Reading mutations in a minibinder against a SUKH-3 domain protein

The target is a SUKH-3 domain containing protein from Actinomycetes: MSAEAYHWPPEVTAHMTAAGWSPERRVDVSAWEEELSRTSGFRMHTAAARFLAEFGGLKVPEGPNEPGQQVASDEFDLDPLEGEKMRPYFQRVGRAAVGELYPIGSVAGGHALLAIDEAETVFMLFGDHCRRIGVGREAIANLILGRRPQ

The starting design is a helical minibinder of 92 residues: MNEKEIEKLFKEHVPDAEKLALDMVNIIKEYGENATAEIMQVHYEFSKGRFMRFMKKEIKKKGGEINYKVIDKFVDEFFDKAVKKMVKEHMN

Backbone model:
Amino acid sequence: MSAEAYHWPPEVTAHMTAAGWSPERRVDVSAWEEELSRTSGFRMHTAAARFLAEFGGLKVPEGPNEPGQQVASDEFDLDPLEGEKMRPYFQRVGRAAVGELYPIGSVAGGHALLAIDEAETVFMLFGDHCRRIGVGREAIANLILGRRPQ
Amino acid sequence: MNEKEIEKLFKEHVPDAEKLALDMVNIIKEYGENATAEIMQVHYEFSKGRFMRFMKKEIKKKGGEINYKVIDKFVDEFFDKAVKKMVKEHMN
């Protein structure tokens, strides 16, 4: 049960709830799967399907950016179509990924892309970099709280 | 919608192509000296994708079907023109 794998701090739960998340949230991913397969050749693996069924379509505002925070928090848009046509880029910079990266969104208005690998690890892709953010729900907490992954 | 009607719709949305091209230019400028050809290509593809998705929505609003060969052709034509213009006007 993926919902029980990582418990968010209360402020993350409140932040995501304000953005439209709920514990029972489940959205249909088939339209994203069809479009990204047709336009870009992406294959939606199980980790991507699970992540997007719970979180896909949410636009999450930046976190509070509190003192002592390791990195700035920016808004992120969990629209997998933001990665449309970016499969060659994902393949080029996705060296740390387990299996193939699948697009799950963008950060800071398109300055970076978000992708998830077959082990449910979320990465931020910008420039020539592929930065590990965290696994599943942990990654969302790290984005909101401005925490540097391991 | 036939191909000629789709082209007319693209002509009506040149300002939208230009806005997305300018957004791309502004992001690339933030890299400064770190803006490699590879980074520029990534943002070009990203912004072109946004224009394509915008135009697919506009075609559907008019009751048109999505013909990917036709749409890809006009996306390439109109977005590349917008990029050339925005680069000329906004980069040294």
């Amino acid at each position: 049960m993926s919902a029980e794998a990582y418990h968010w701090p209360p402020e993350v739960t409140a932040h995501m709830t304000a953005a439209g998340w709920s514990p029972e949230r489940r959205v249909d991913v088939s339209a994203w799967e069809e479009e990204l397969s047709r336009t870009s050749g992406f294959r939606m693996h199980t980790a991507a399907a699970r992540f997007l069924a719970e979180f896909g379509g949410l636009k999450v505002p930046e976190g509070p950016n509190e003192p002592g925070q390791q990195v700035a928090s920016d808004e992120f848009d969990l629209d997998p179509l933001e990665g449309e046509k970016m499969r060659p880029y994902f393949q080029r910079v996705g060296r740390a990924a387990v299996g193939e990266l699948y697009p799950i969104g963008s950060v800071a208005g398109g300055h970076a892309l978000l992708a998830i690998d077959e082990a449910e690890t979320v990465f931020m892709l910008f420039g020539d970099h592929c930065r590990r953010i965290g696994v599943g729900r942990e990654a969302i907490a790290n984005l909101i709280l401005g925490r540097r992954p391991q | 919608m036939n191909e000629k009607e789709i082209e007319k719709l693209f002509k009506e949305h040149v300002p939208d192509a230009e806005k997305l091209a300018l957004d791309m230019v502004n992001i690339i400028k933030e890299y400064g000296e770190n803006a490699t050809a590879e980074i520029m290509q990534v943002h070009y593809e990203f912004s072109k994708g946004r224009f394509m998705r915008f135009m697919k929505k506009e075609i559907k609003k008019k009751g048109g079907e999505i013909n990917y060969k036709v749409i890809d052709k006009f996306v390439d034509e109109f977005f590349d023109k917008a990029v050339k213009k925005m680069v000329k006007e906004h980069m040294n």

The site consists of target loops (E84 to M86, G109 and G110, G127 and D128), strand residues (S106, H111, L113, F126) and helical residues (E35, R38, L81, E82, Y89, R92). Binder helix 2 supplies most of the starting interface, while helix 1 reaches target H111 and helix 3 reaches target E35 and R38. Every structure and outcome here is computed, and none is measured. Each mutant is compared with the parent sequence, meaning the best design up to that point, and all mutations are in the binder.

1. M52→A is predicted to boost binding. On helix 2, M52 lies against target E84 and K85, whereas alanine makes no lasting contact. Elsewhere, binder F46 picks up target S106, while binder E45 loosens from target M86 and binder Y68 loses its hydrogen bond to target E35. Removing bulk may let the helix settle differently. A52 is carried forward.

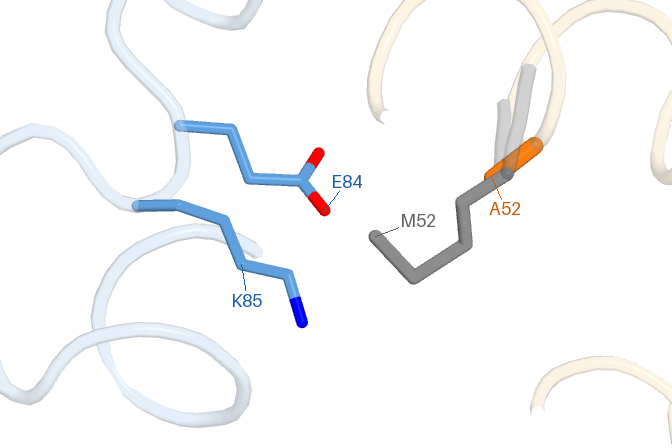
M52→A beside target E84 and K85, with the old side chain gray, the new one orange and target residues blue. Each close-up shows one of several predicted models, with close polar atoms joined by dashes; a bond that most other predictions lack is treated as absent in the text.

2. V42→W with Y68→D is predicted to diminish binding greatly. In the parent sequence, V42 on helix 2 rests against target M86 and Y89, and Y68 on helix 3 against target R38. The mutant cannot be placed reliably. Tryptophan may be too large, or the tyrosine ring may be missed, but neither effect is isolated.

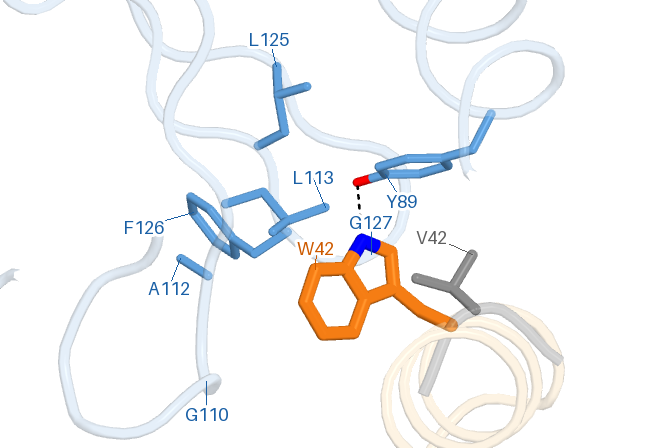
V42→W with target Y89, G110, L113, F126 and G127.

3. Together, Y31→Q and I39→Y are predicted to diminish binding sharply. Y31 on helix 1 lies against target G127 and hydrogen-bonds to its backbone, and glutamine keeps neither contact. I39 on helix 2 also meets G127, while tyrosine only grazes it and target H111. A new salt bridge from binder K56 to target E84 apparently cannot compensate.

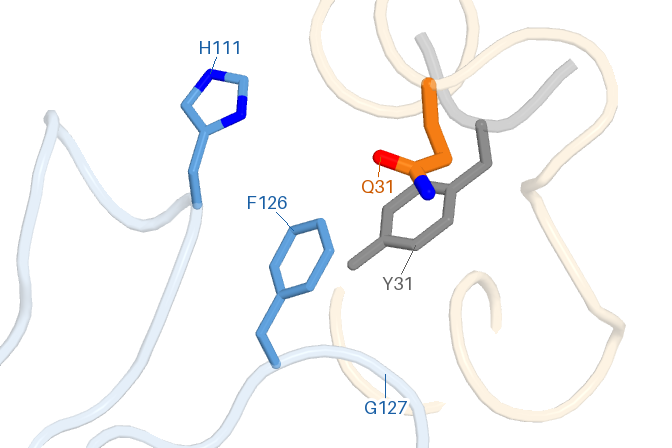
Y31→Q with target H111, F126 and G127.

4. Combining I39→A and E45→N, both on helix 2, is predicted to diminish binding severely, and no dependable bound arrangement emerges. Alanine removes most of the hydrocarbon that covers target G127, whereas E45 only brushes target K85 and M86. The lost packing is a plausible cause, though the pair leaves this open.

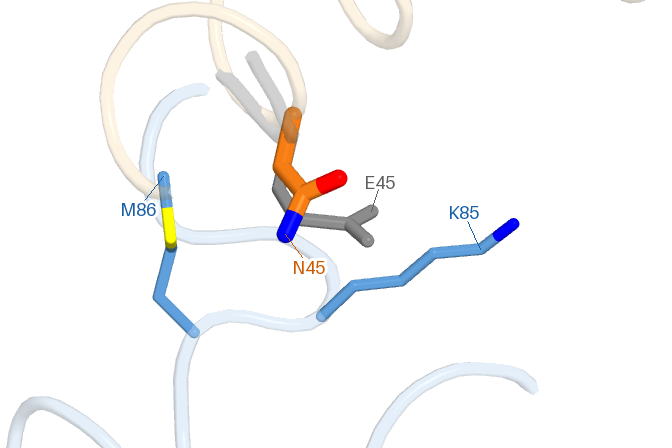
E45→N with target K85 and M86.

5. E45→T with F46→M is predicted to boost binding. The short, neutral threonine settles against target K85 and M86, which glutamate hardly engages. Next door, methionine retains the phenylalanine's contacts with target G110 and L113, gives up E82 and S106, and adds M86. This mutant alone cannot divide the credit. Both mutations join A52 in the parent sequence.

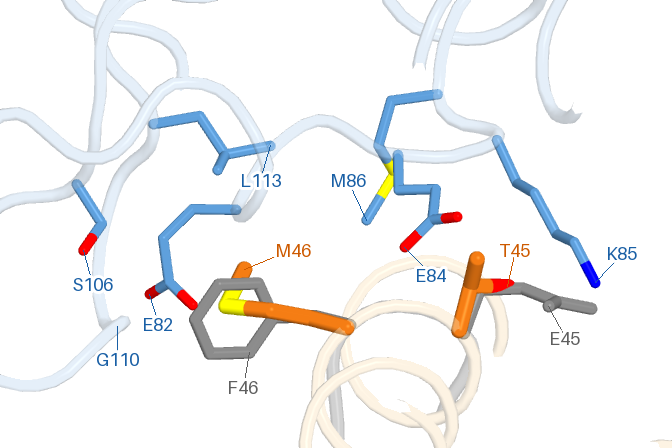
E45→T and F46→M with target E82, K85, M86, S106, G110 and L113.

6. I39→F is predicted to diminish binding. The ring reaches target F126 as well as G127, but binder Y31 shifts to F126 and loses its hold on G127, hydrogen bond included. Binder M46 also leaves target M86. The larger side chain seems to displace a useful neighbor.

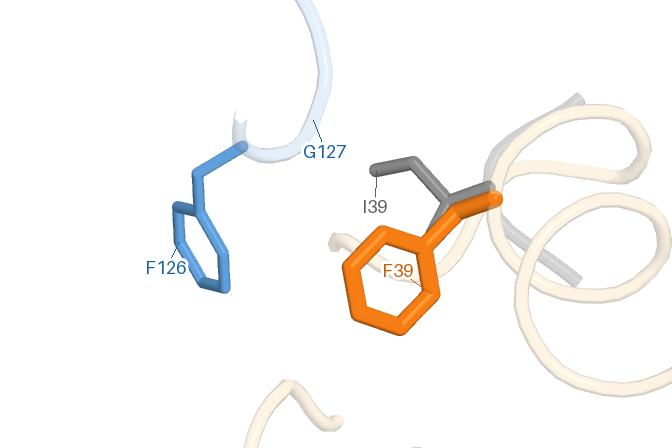
I39→F with target F126 and G127.

7. With I27→Y on helix 1, predicted binding is diminished. Isoleucine leans on target H111. Tyrosine keeps that contact, adds target G110 and donates a hydrogen bond to the backbone of target G109. These contacts look favorable and do not explain the decline.

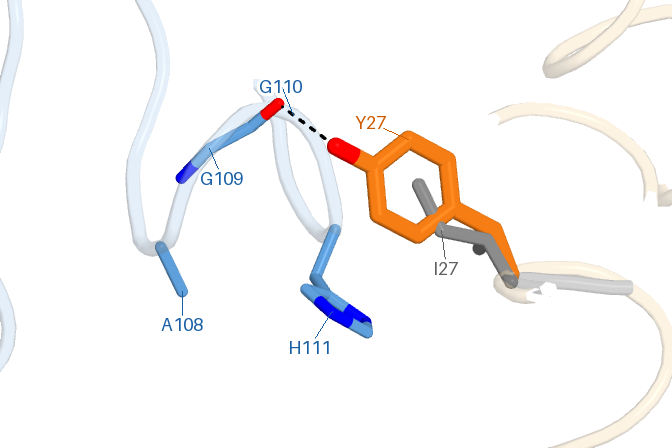
I27→Y with target A108, G109, G110 and H111.

8. H43→L on helix 2 is predicted to diminish binding greatly. Binder H43 sits against target H111, while leucine merely skims target G110. Binder I27 gains contact with G110 too, without rescuing the mutant. A branched aliphatic group appears to be a poor substitute for the flat, polar ring.

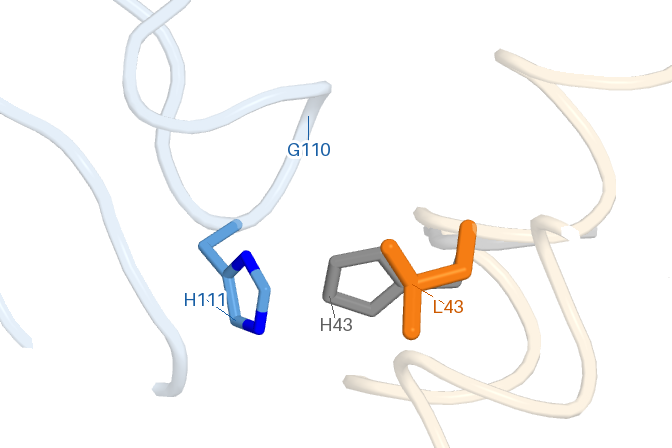
H43→L with target G110 and H111.

9. I27→S is predicted to diminish binding by a wide margin. The isoleucine's packing against target H111 disappears, and serine finds no stable partner. It is probably too short and polar to cover the histidine ring.

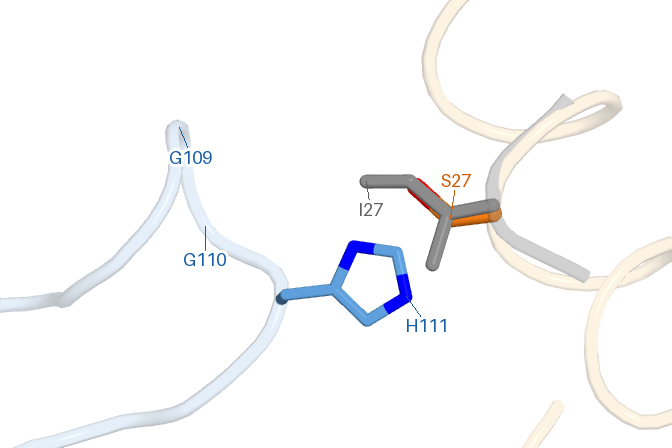
I27→S with target G109, G110 and H111.

10. For H43→N, the prediction is sharply diminished binding. Like leucine, asparagine loses target H111 and only brushes G110, although binder E38 gains contact with target Y89. With both a polar and a nonpolar replacement faring badly, the shape of histidine seems to matter.

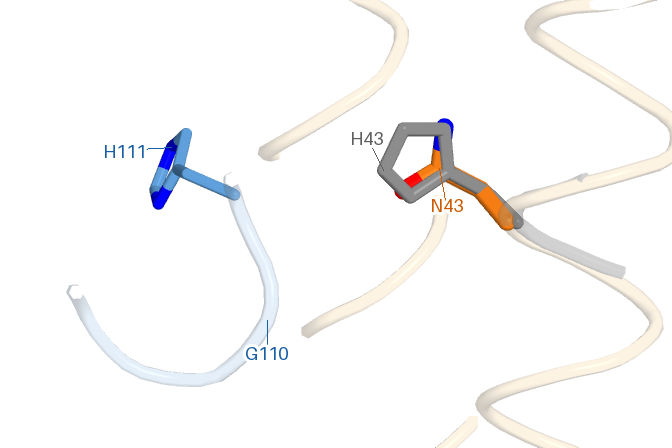
H43→N with target G110 and H111.

11. The reversion M46→F is predicted to leave binding about the same. Phenylalanine keeps target M86, G110 and L113 and adds E82 and S106, while binder R50 loses its hydrogen bond to the backbone of target G109. Since either residue serves beside T45, the gain in mutant 5 probably comes from E45→T. The parent sequence retains M46.

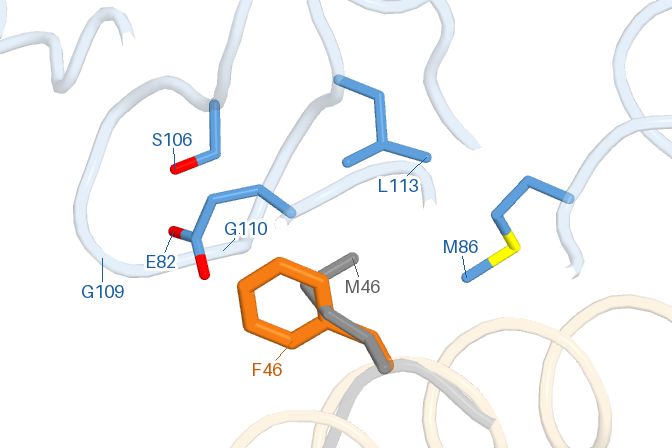
M46→F with target E82, M86, S106, G109, G110 and L113.

12. Pairing I27→V with T45→Y is predicted to diminish binding strongly. Valine still meets target H111, but tyrosine has only glancing contact with target K85 and M86, where threonine fits closely. Binder M46 also loses target M86. The contacts point toward position 45, though a cost from the shorter valine cannot be excluded.

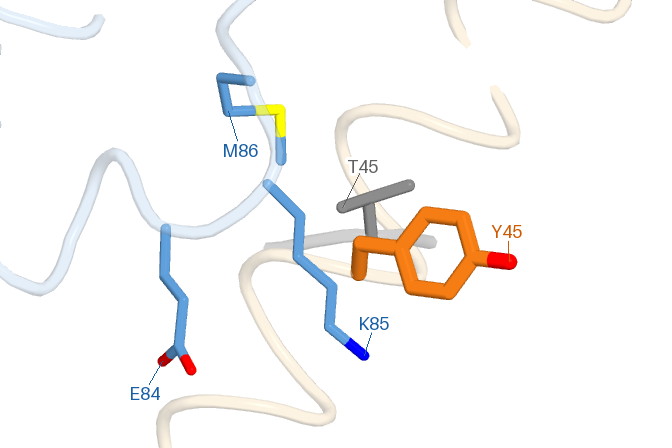
T45→Y with target E84, K85 and M86.

13. Y31→R is predicted to diminish binding. Arginine lies against target F126, giving up the tyrosine's packing and backbone hydrogen bond at target G127. Binder E30 and E38 also stop packing against target H111 and R92, respectively. Arginine can donate hydrogen bonds, but the rigid tyrosine presumably positions its donor better.

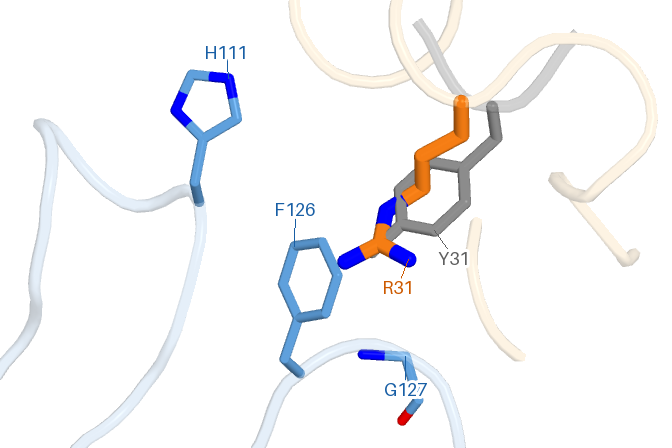
Y31→R with target H111, F126 and G127.

14. T45→W is predicted to diminish binding severely. Tryptophan keeps target K85 but loses target M86, which binder M46 also lets go. The resemblance to mutant 12 suggests that a large aromatic at position 45 holds this stretch of helix away from the methionine.

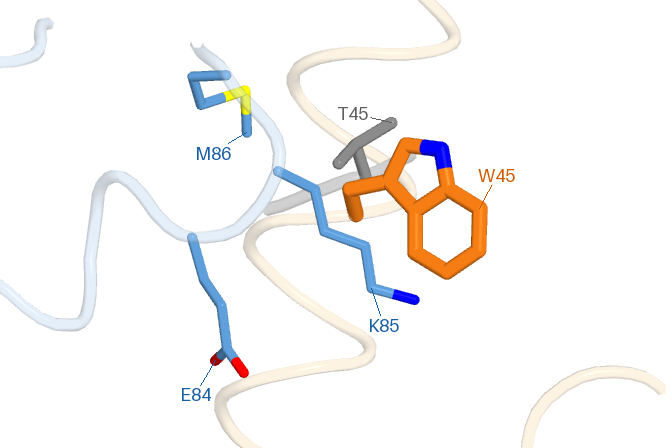
T45→W with target E84, K85 and M86.

15. With M46→Y and R50→Y on helix 2, predicted binding is greatly diminished, and the binder has no trustworthy placement. In the parent sequence, M46 touches target M86, G110 and L113, while R50 forms a salt bridge with target E82 and a hydrogen bond to the G109 backbone. Tyrosine cannot supply that charge, though either mutation could contribute.

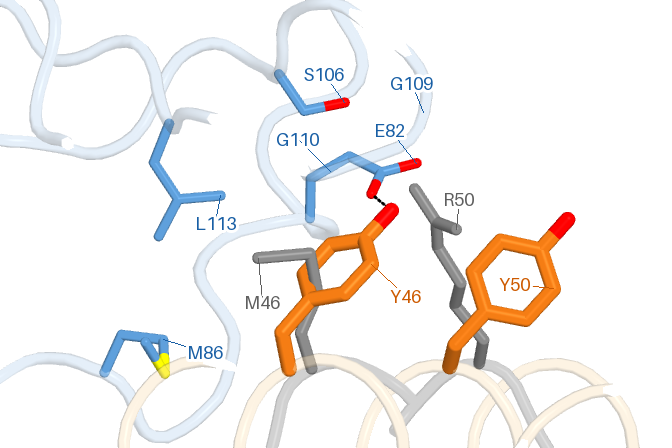
M46→Y and R50→Y with target E82, M86, S106, G109, G110 and L113.

16. I39→H plus Y68→E is predicted to diminish binding. Histidine still meets target G127, but binder Y31 loses its contacts there, as in mutant 6, and binder E38 leaves target R92. E68 keeps the packing against target R38 and adds a salt bridge, yet also approaches the negative target E35. Crowding, repulsion or both may be responsible.

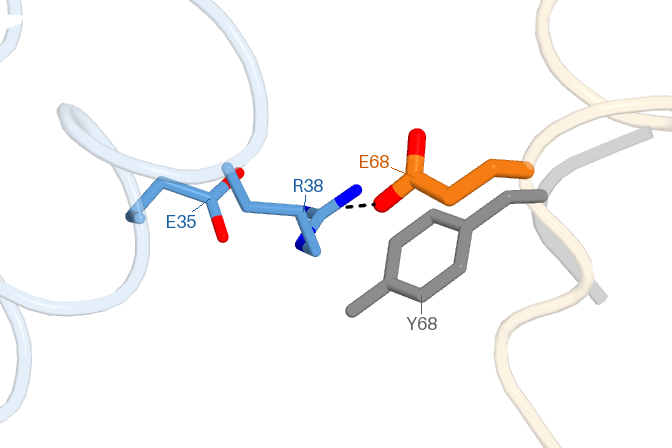
Y68→E with target E35 and R38.

17. R50→L is predicted to diminish binding drastically. Leucine can form neither the salt bridge to target E82 nor the side-chain hydrogen bond to target G109, and no reliable complex is obtained. This suggests that the arginine is a polar anchor whose loss could also account for mutant 15.

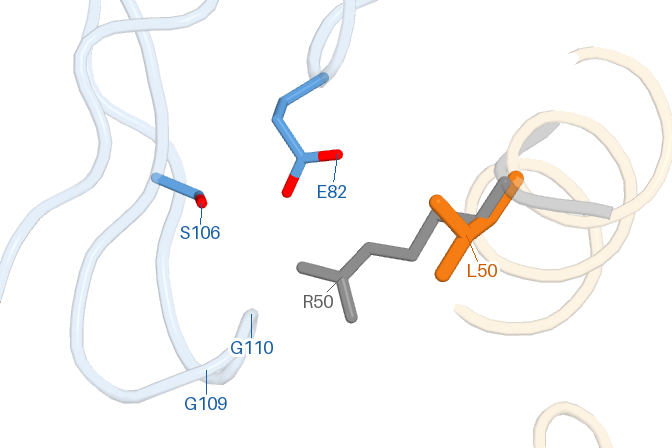
R50→L drawn on the pose of the parent sequence, with target E82, S106, G109 and G110.

The best design overall is mutant 5, which carries E45→T, F46→M and M52→A. Together these are predicted to boost binding greatly over the start, and the interface is modelled with confidence. Its sequence is: MNEKEIEKLFKEHVPDAEKLALDMVNIIKEYGENATAEIMQVHYTMSKGRFARFMKKEIKKKGGEINYKVIDKFVDEFFDKAVKKMVKEHMN

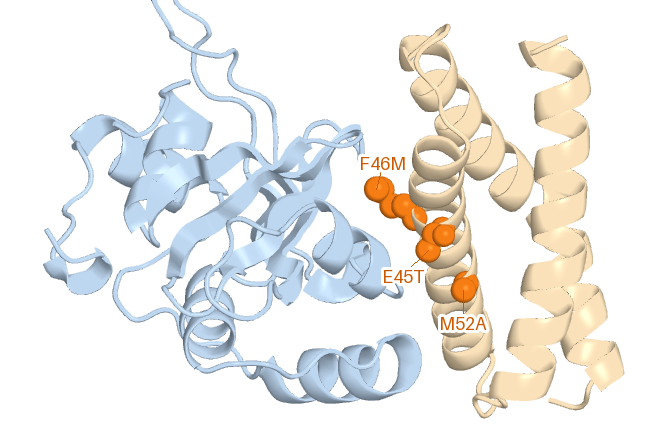
The final complex, with the target pale blue, the binder pale orange and the side chains from E45→T, F46→M and M52→A as orange spheres.

For this target, the predictions favor a binder that covers target H111 and hydrogen-bonds to nearby glycine backbones. Binder position 43 favors histidine, and position 27 a medium-sized aliphatic side chain such as isoleucine. Position 50 favors arginine, which links target E82 and G109. At target G127, the preferred pair is binder Y31 and I39, with the isoleucine apparently leaving room for the tyrosine's hydrogen bond.

Around target M86, the predictions favor a compact threonine at binder position 45 and a hydrophobic methionine or phenylalanine at 46. At position 52, near target E84 and K85, alanine is preferred to methionine. Binder R53 and K56 add salt bridges to acidic target residues, though no mutant tests them.

The predictions argue against large aromatics at binder position 45, rings at 39, serine or tyrosine at 27, and replacing Y31, H43 or R50. They also show little reward for a new contact that costs a neighboring residue its own, particularly at target M86 or G127.